Shaping a minibinder against a Urinicoccus metallopeptidase family protein

The surface that the binder covers on this target, a metallopeptidase family protein from Urinicoccus, is mostly helical. Leucine, isoleucine, proline and alanine side chains form a nonpolar patch, with charged and polar residues around it. The binder is an 86-residue miniprotein. All structures and outcomes described here come from computation, and none has been measured in the laboratory.

Target sequence: MFTIEEVQELLDEAALRLPQGIFDGLTGGVILSEEEVYHPEDLNHDLLIMGQYQVDSFGSRIVIYYGSLMKVYGNESRGFLYQEVEKLLHHELRHHIERLAGVNDLAEEDAVFLEGYRKGHHE

Starting binder: DDDITDEFIKDIFRIAVKVFAKNEKNYLLFINVDDDDEELFQLILDFAKEKFGFDFSDDSPEKLKKKYKEVKKKIKANGKLPIFSP

Predicted starting complex, target first:
């Protein structure tokens, strides 16, 4: 189990490894939320949302969900959790980059994953 | 080196190459210039820094060149300008 402060430290460490300027235009930055969040199409309380890229009239931001991370990875080693946090940050940053570039490849990949989840549970 | 970070860097570089190639003049550079042309590669690195703030100067140029050649091959194999869809 990890405190939210410990997860914040991992997230900060992962962000510092990235090229300068990658966060330009991400006006709300990267937010670590205490929430445990499930996808609206969750069927068995096993489709958690670990992070989101959000855009609205106030700007853009990445939200990482501490509660969701602890539900899935709370019993893992620090090194394992770091790798998962790093991958999660990269996934959400790709949304930001694709929005700036006007591409939509990642959103399509997320939809394909969700369809596979639904099929795996309806058989 | 962190393999997860390396894969992410290659992925954001791939995006930069795709955006660069959306311009017709840049696409024509791809089909008329050798795959290992250092000037074009540097031009794309400069574009990525200007457009997205990506500074790859600390990354291994050999790994980025490999990814560049892979993306360039895909663009040339399609035989037309990339179609941008929101």

The binder's first helix lays I4, F8, I12 and I15 along the target helix that carries E86, H90, L93 and I97. Binder D2 and D11 form salt bridges with target R17 and R94, respectively, while binder F52 and F54 add aromatic contacts. Each step alters the incumbent, the best design so far, and its changes are carried forward only if the variant takes the incumbent's place.

The first step combines I15F and S85T. Binder I15, in helix 1, rests against target R94 and I97, while loop residue S85 grazes target G102 and N104. The variant is a poorer predicted binder, and it cannot be placed on the target with confidence. A phenyl ring may be too bulky for position 15, although its effect cannot be separated from that of S85T.

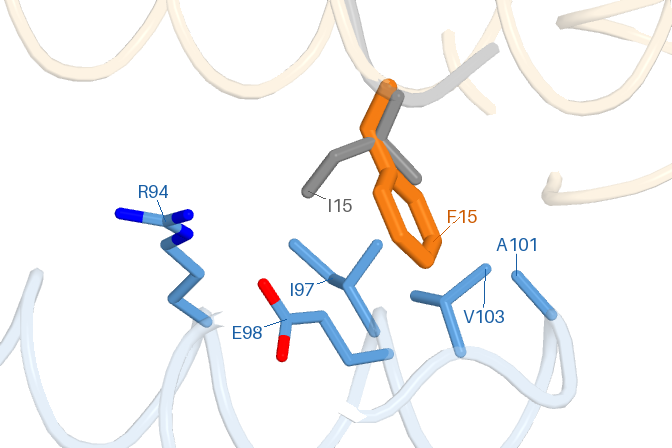
I15F is overlaid on the earlier pose, with the old side chain gray, the new one orange, and target R94, I97, E98, A101 and V103 blue. Throughout, dashed lines are the polar contacts of just the one model drawn; the text counts only contacts that most of the models share.

F84R and P86G alter the binder's tail, where F84 lies against target V103 and P86 brushes target G102. The pair is predicted to be harmless, but the incumbent stays. Neither new residue holds a contact, and binder R14 loses its salt bridge to target D105, which suggests that these interactions contribute little here.

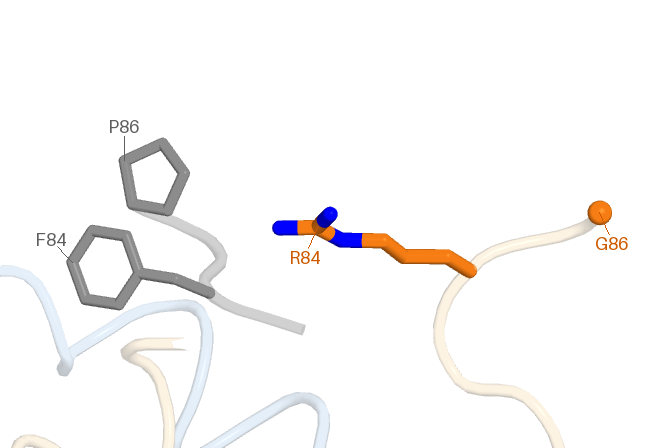
F84R and P86G are shown with no target residue near enough to draw.

Next come I12N and D55A. Binder I12 meets target I97, and D55 lightly touches target P19 and Q20. The modelled interaction gets weaker, with no reliable binding arrangement. A polar amide is plausibly a poor partner for target I97, because burying it costs hydrogen bonds to water, though D55A may share the blame.

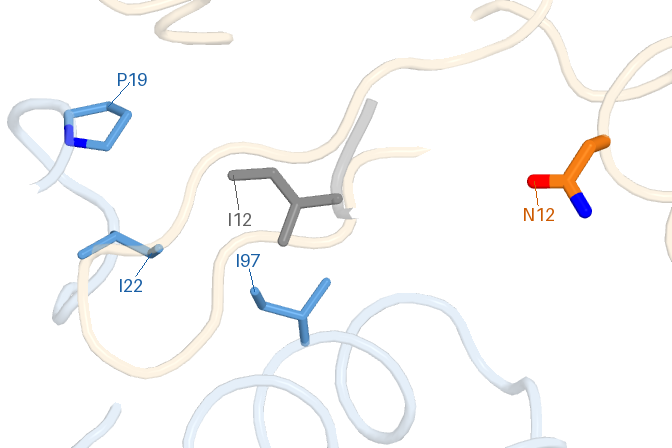
I12N is overlaid on the earlier pose beside target P19, I22 and I97.

R14E, made alone, reverses a charge on helix 1. The original arginine pairs with target D105 but also sits near the positive target R94. This change is expected to enhance affinity, and the variant becomes the incumbent. E14 has no persistent partner. The binder shifts, its D55 settles against target Q20, and its K18 loses a salt bridge to target D105. Relief of repulsion from target R94 is a likely explanation, and it seems to outweigh the loss of exposed salt bridges.

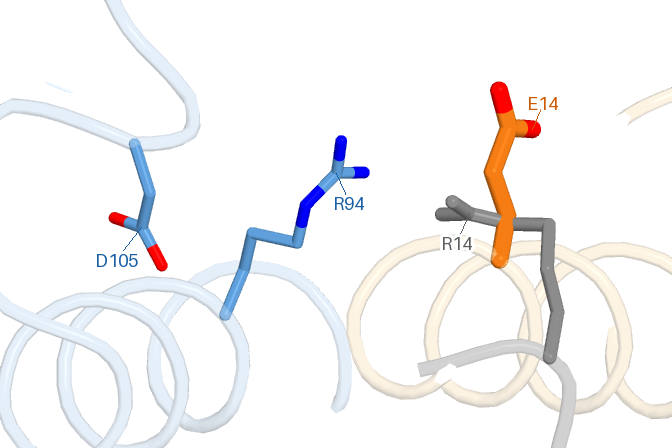
R14E appears with target R94 and D105.

F8I and I9G change neighbors in helix 1. Binder F8 nestles among target L18, I22, H90 and L93, and I9 leans on target P19. The result is a large predicted loss, and the binder's placement becomes uncertain. Both changes remove nonpolar surface, and glycine also tends to destabilize helices, so either could be responsible.

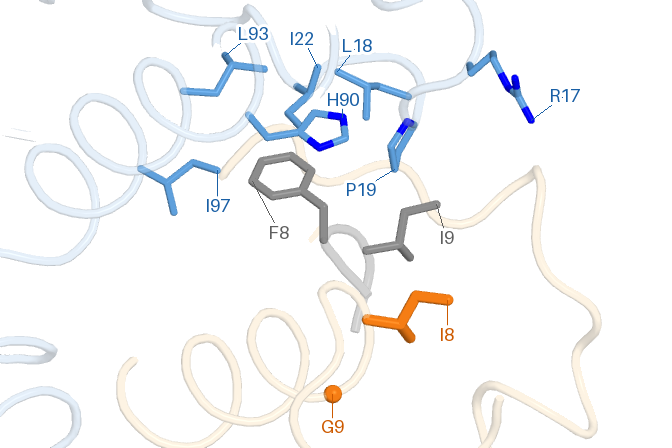
F8I and I9G are overlaid on the earlier pose among target L18, P19, I22, H90 and L93.

D1L and D59H replace two loop aspartates. Binder D1 hydrogen bonds to target Q83, and D59 just reaches target P19. Predicted binding is essentially unchanged, so neither is kept. In a shifted pose, L1 has no lasting contact while H59 lies against target P19. The two effects may cancel, or both may be minor.

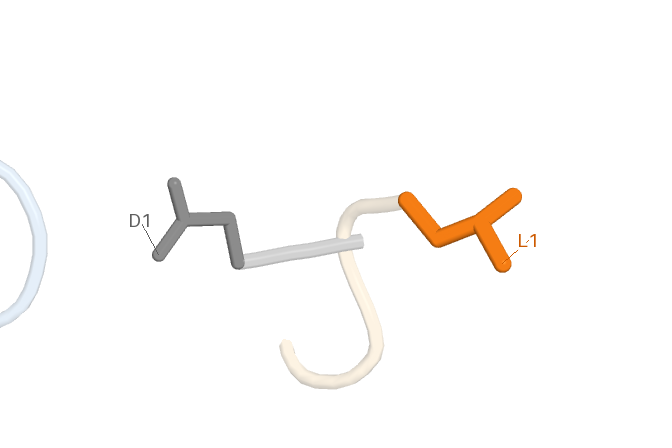
D1L is shown without any target residue in drawing range.

T5L and K22N fall toward opposite ends of helix 1. Binder T5 touches target R17 and hydrogen bonds to target E86, while K22 lies against target D105. The modelled interaction gets much stronger, and both changes enter the incumbent. The binder repositions, with L5 against target R17 and N22 skimming target D105 and E109. Leucine favors a helix more than threonine does and can cover the aliphatic part of an arginine, which may repay the lost hydrogen bond. Neither change is tested alone, however.

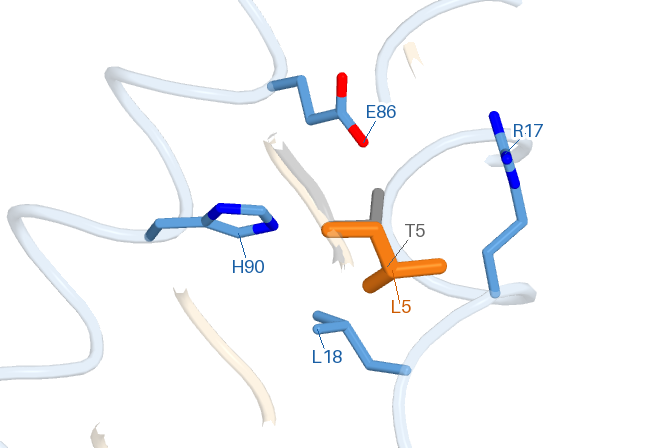
T5L is seen in the new pose with target R17, L18, E86 and H90.

I12N is now paired with V19M. In this incumbent, I12 contacts target P19 and I97, and V19 has only glancing contact with target A101 and D105. The variant is a much poorer predicted binder and finds no dependable pose. Since both variants containing N12 fare badly, position 12 probably needs a nonpolar side chain, although each has a second change.

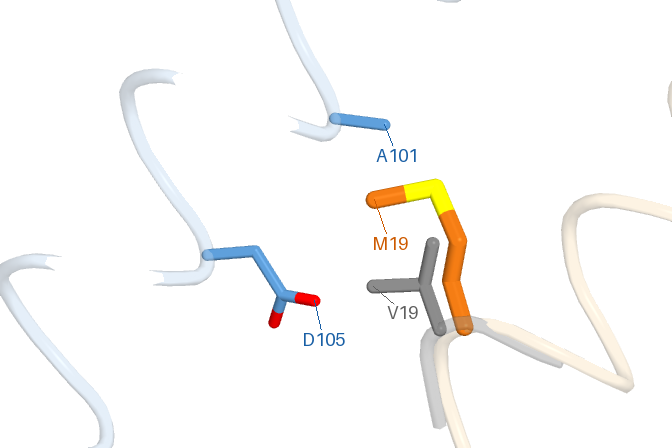
V19M is overlaid on the earlier pose near target A101 and D105.

The next step makes E24R and F54Y. Binder E24, in helix 2, has no regular target contact, whereas loop residue F54 touches target I22 and I97. Together they are expected to reduce affinity. R24 stays unengaged, and Y54 meets target P19 and I22 in a shifted pose. Binder I9 and K51 lose target P19 and N104, respectively, and the backbone hydrogen bond from binder D55 to target Q20 disappears. The added hydroxyl may fit poorly in these nonpolar surroundings.

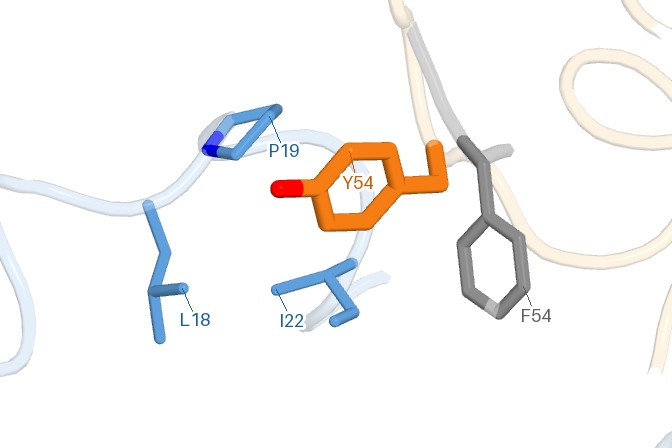
F54Y is seen in the new pose with target L18, P19 and I22.

F52N and F84Q exchange two rings for amides. Binder F52, in helix 3, covers target L100 and A101, and F84 now lies on target E98 and A101. The exchange is predicted to be harmful. N52 only grazes target G21, Q84 holds no contact, and binder K51 and D55 let go of target N104 and Q20. An earlier design tolerates the loss of F84, so F52 is the likelier cause, although the tail's contacts differ between the two designs.

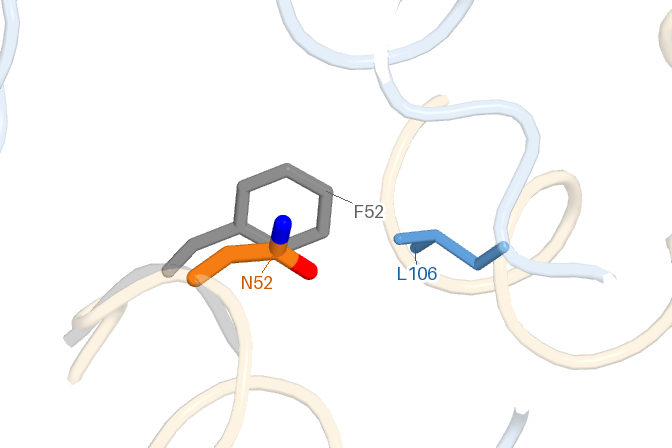
F52N is seen in the new pose with target L106.

V19G and L81E alter a valine that skims target A101 and D105 and a loop leucine with no stable target contact. The modelled interaction is about as strong as before, and the incumbent stands. G19 brushes target A101 and V103, and E81 remains free. As the pose shifts, binder I15 gains target E98 and binder F54 trades target I97 for P19, while binder I9 and K51 lose contacts. The valine thus appears dispensable.

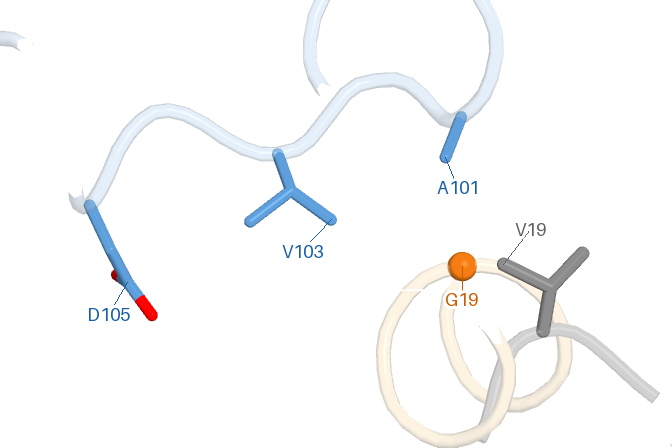
V19G appears with target A101, V103 and D105.

V19R changes the same lightly engaged valine, while F84A removes the ring lying on target E98 and A101. A predicted loss follows. Yet R19 contacts target A101 and D105, hydrogen bonding to the backbone of the first and forming a salt bridge with the second. A84 has no steady partner, and binder D55 and F56 lose their packing with target Q20 and P19. New polar contacts must pay for displaced water, and these may not make up for the lost packing.

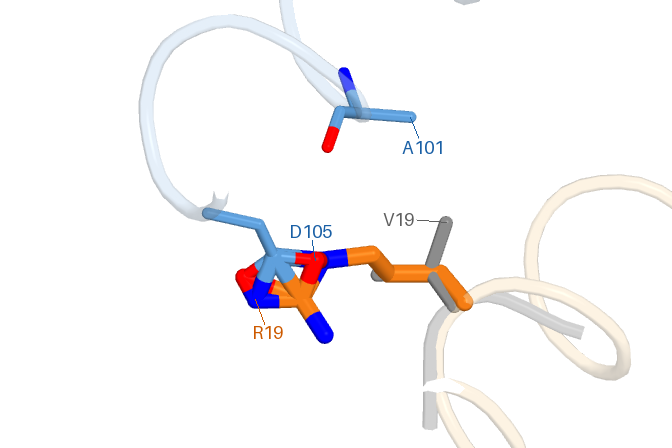
V19R appears with target A101 and D105.

I4V and N22E both lie in helix 1. Binder I4 fits against target Q83, E86 and K87, and N22 is in marginal contact with target D105 and E109. The pair is expected to reduce affinity sharply. V4 retains target E86 and K87 but no longer reaches Q83, and E22 makes no lasting contact. Reduced packing at position 4 and repulsion between E22 and the target's acidic residues are both plausible causes.

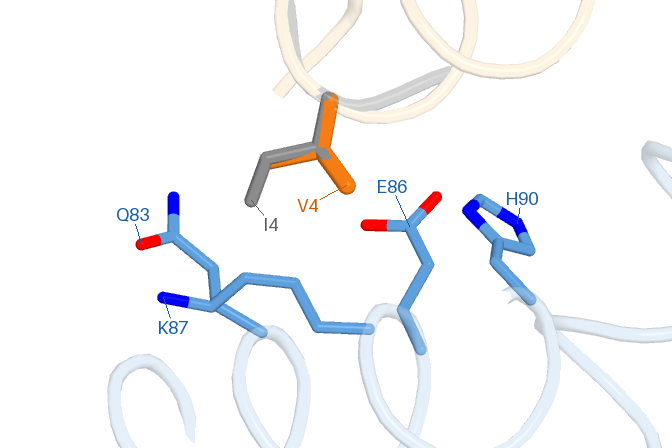
I4V appears with target Q83, E86, K87 and H90.

L5M and K51E replace the leucine against target R17 and the helix 3 lysine against target N104. The modelled interaction gets much weaker. M5 reaches target R17, L18 and H90, but E51 disengages, and in the shifted pose binder D55 and F56 lose target Q20 and P19. Either the longer methionine or the charge reversal could unsettle that loop. Touching more residues at one position evidently does not ensure a better interface.

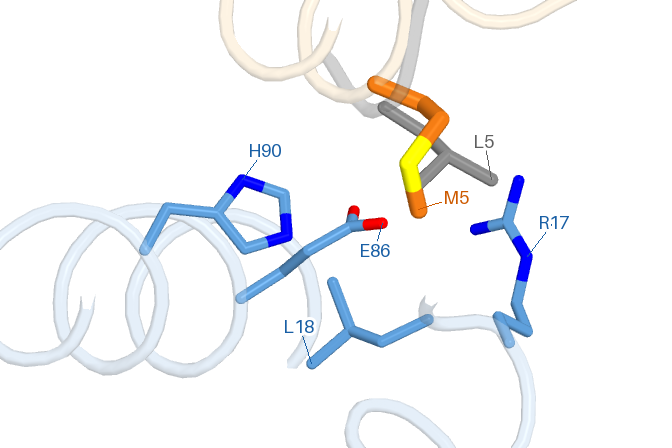
L5M appears with target R17, L18, E86 and H90.

I4M and I12Y replace two isoleucines, the first against target Q83, E86 and K87, the second against target P19 and I97. This step is predicted to be very harmful, and no trustworthy pose emerges. Tyrosine may be too large for position 12, and flexible methionine may fill position 4 less well.

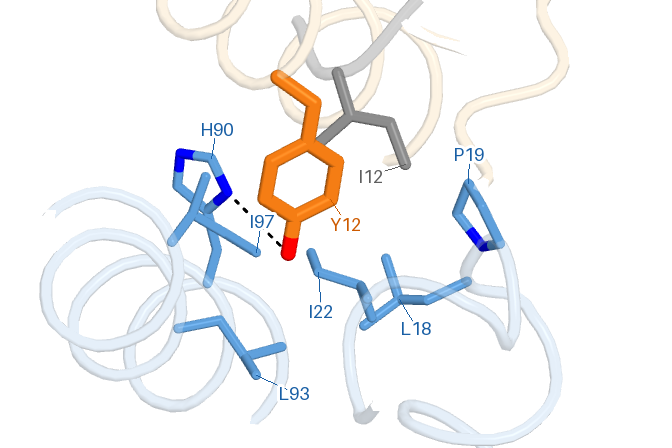
I12Y appears among target L18, P19, I22, H90, L93 and I97.

F8E and F52W change the ring seated among target L18, I22, H90 and L93 and the ring over target L100 and A101. The predicted loss is large, leaving the binder without a well-defined position. Burying a carboxylate among nonpolar residues is probably costly, and both variants lacking F8 fare very badly. The bulk of tryptophan may also contribute.

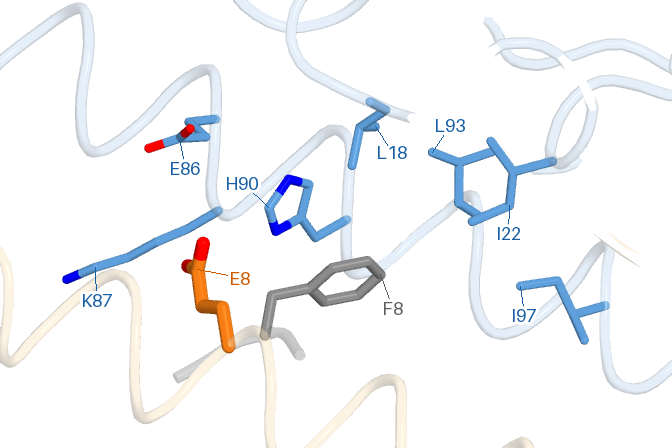
F8E appears among target residues including L18, I22, H90 and L93.

D59F and P82A are both in loops. Binder D59 grazes target P19, and P82 has no regular target contact. The variant is a better predicted binder and becomes the incumbent. Neither new residue holds on to the target. Elsewhere, binder G53 gains a backbone hydrogen bond with target I22, and binder F54 moves from target I97 to P19. Binder I9 leaves target P19, and binder D55 loses its backbone bond to target Q20. An indirect effect on loop shape is possible, but the contacts do not clearly explain the gain.

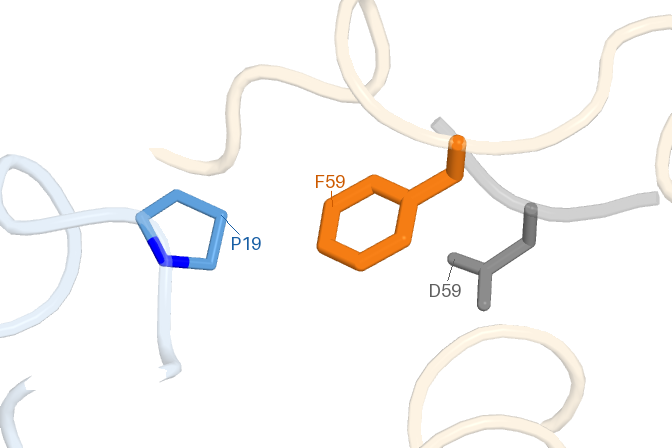
D59F appears with target P19.

I15V and D58E shorten the isoleucine on target R94 and I97 and lengthen a loop aspartate that has no steady partner. They give a much poorer predicted binder. V15 only brushes target I97, E58 remains unengaged, and the shifted binder loses the bond between its G53 and target I22. Lost packing at position 15 is the likelier reason. Taken with the I15F variant, this suggests a site closely matched to isoleucine.

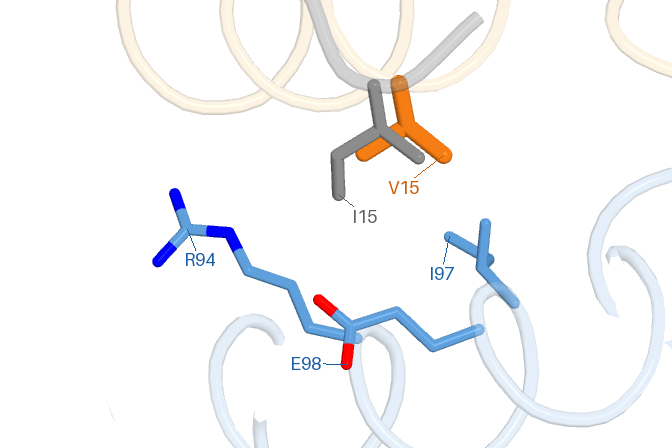
I15V appears with target R94, I97 and E98.

The best design overall carries T5L, R14E, K22N, D59F and P82A. It is a far better predicted binder than the starting design, and its interface is modelled with confidence.

Final binder: DDDILDEFIKDIFEIAVKVFANNEKNYLLFINVDDDDEELFQLILDFAKEKFGFDFSDFSPEKLKKKYKEVKKKIKANGKLAIFSP

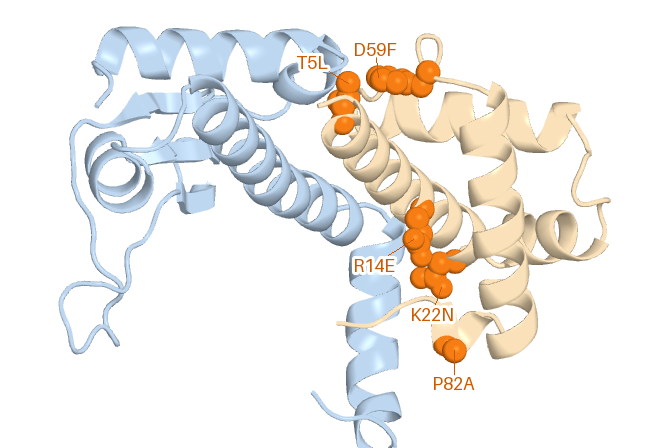
The final complex has the target in pale blue and the binder in pale orange, with side chains that differ from the start as orange spheres.

The predictions favor a binder helix with closely fitted nonpolar side chains: isoleucine at position 4 against target Q83, E86 and K87, phenylalanine at 8 against target L18, H90 and L93, and isoleucines at 12 and 15 around target I97. They also favor leucine at 5, against target R17, in combination with asparagine at 22. Beside this helix, binder F52 covers target I97, L100 and A101, binder F54 covers target P19 and I22, and the G53 backbone bonds to target I22. At the rim, binder D2 and D11 keep their salt bridges to target R17 and R94, and glutamate is preferred to arginine at 14.

The models argue against shrinking, enlarging or adding polarity to the central nonpolar residues, and possibly against acidic residues at binder positions 22 and 51, though these lessons rest on paired changes. Binder positions 1, 19, 81 and 86 appear more tolerant, but extra polar contacts at the edge are not favored when they come with a loss of packing.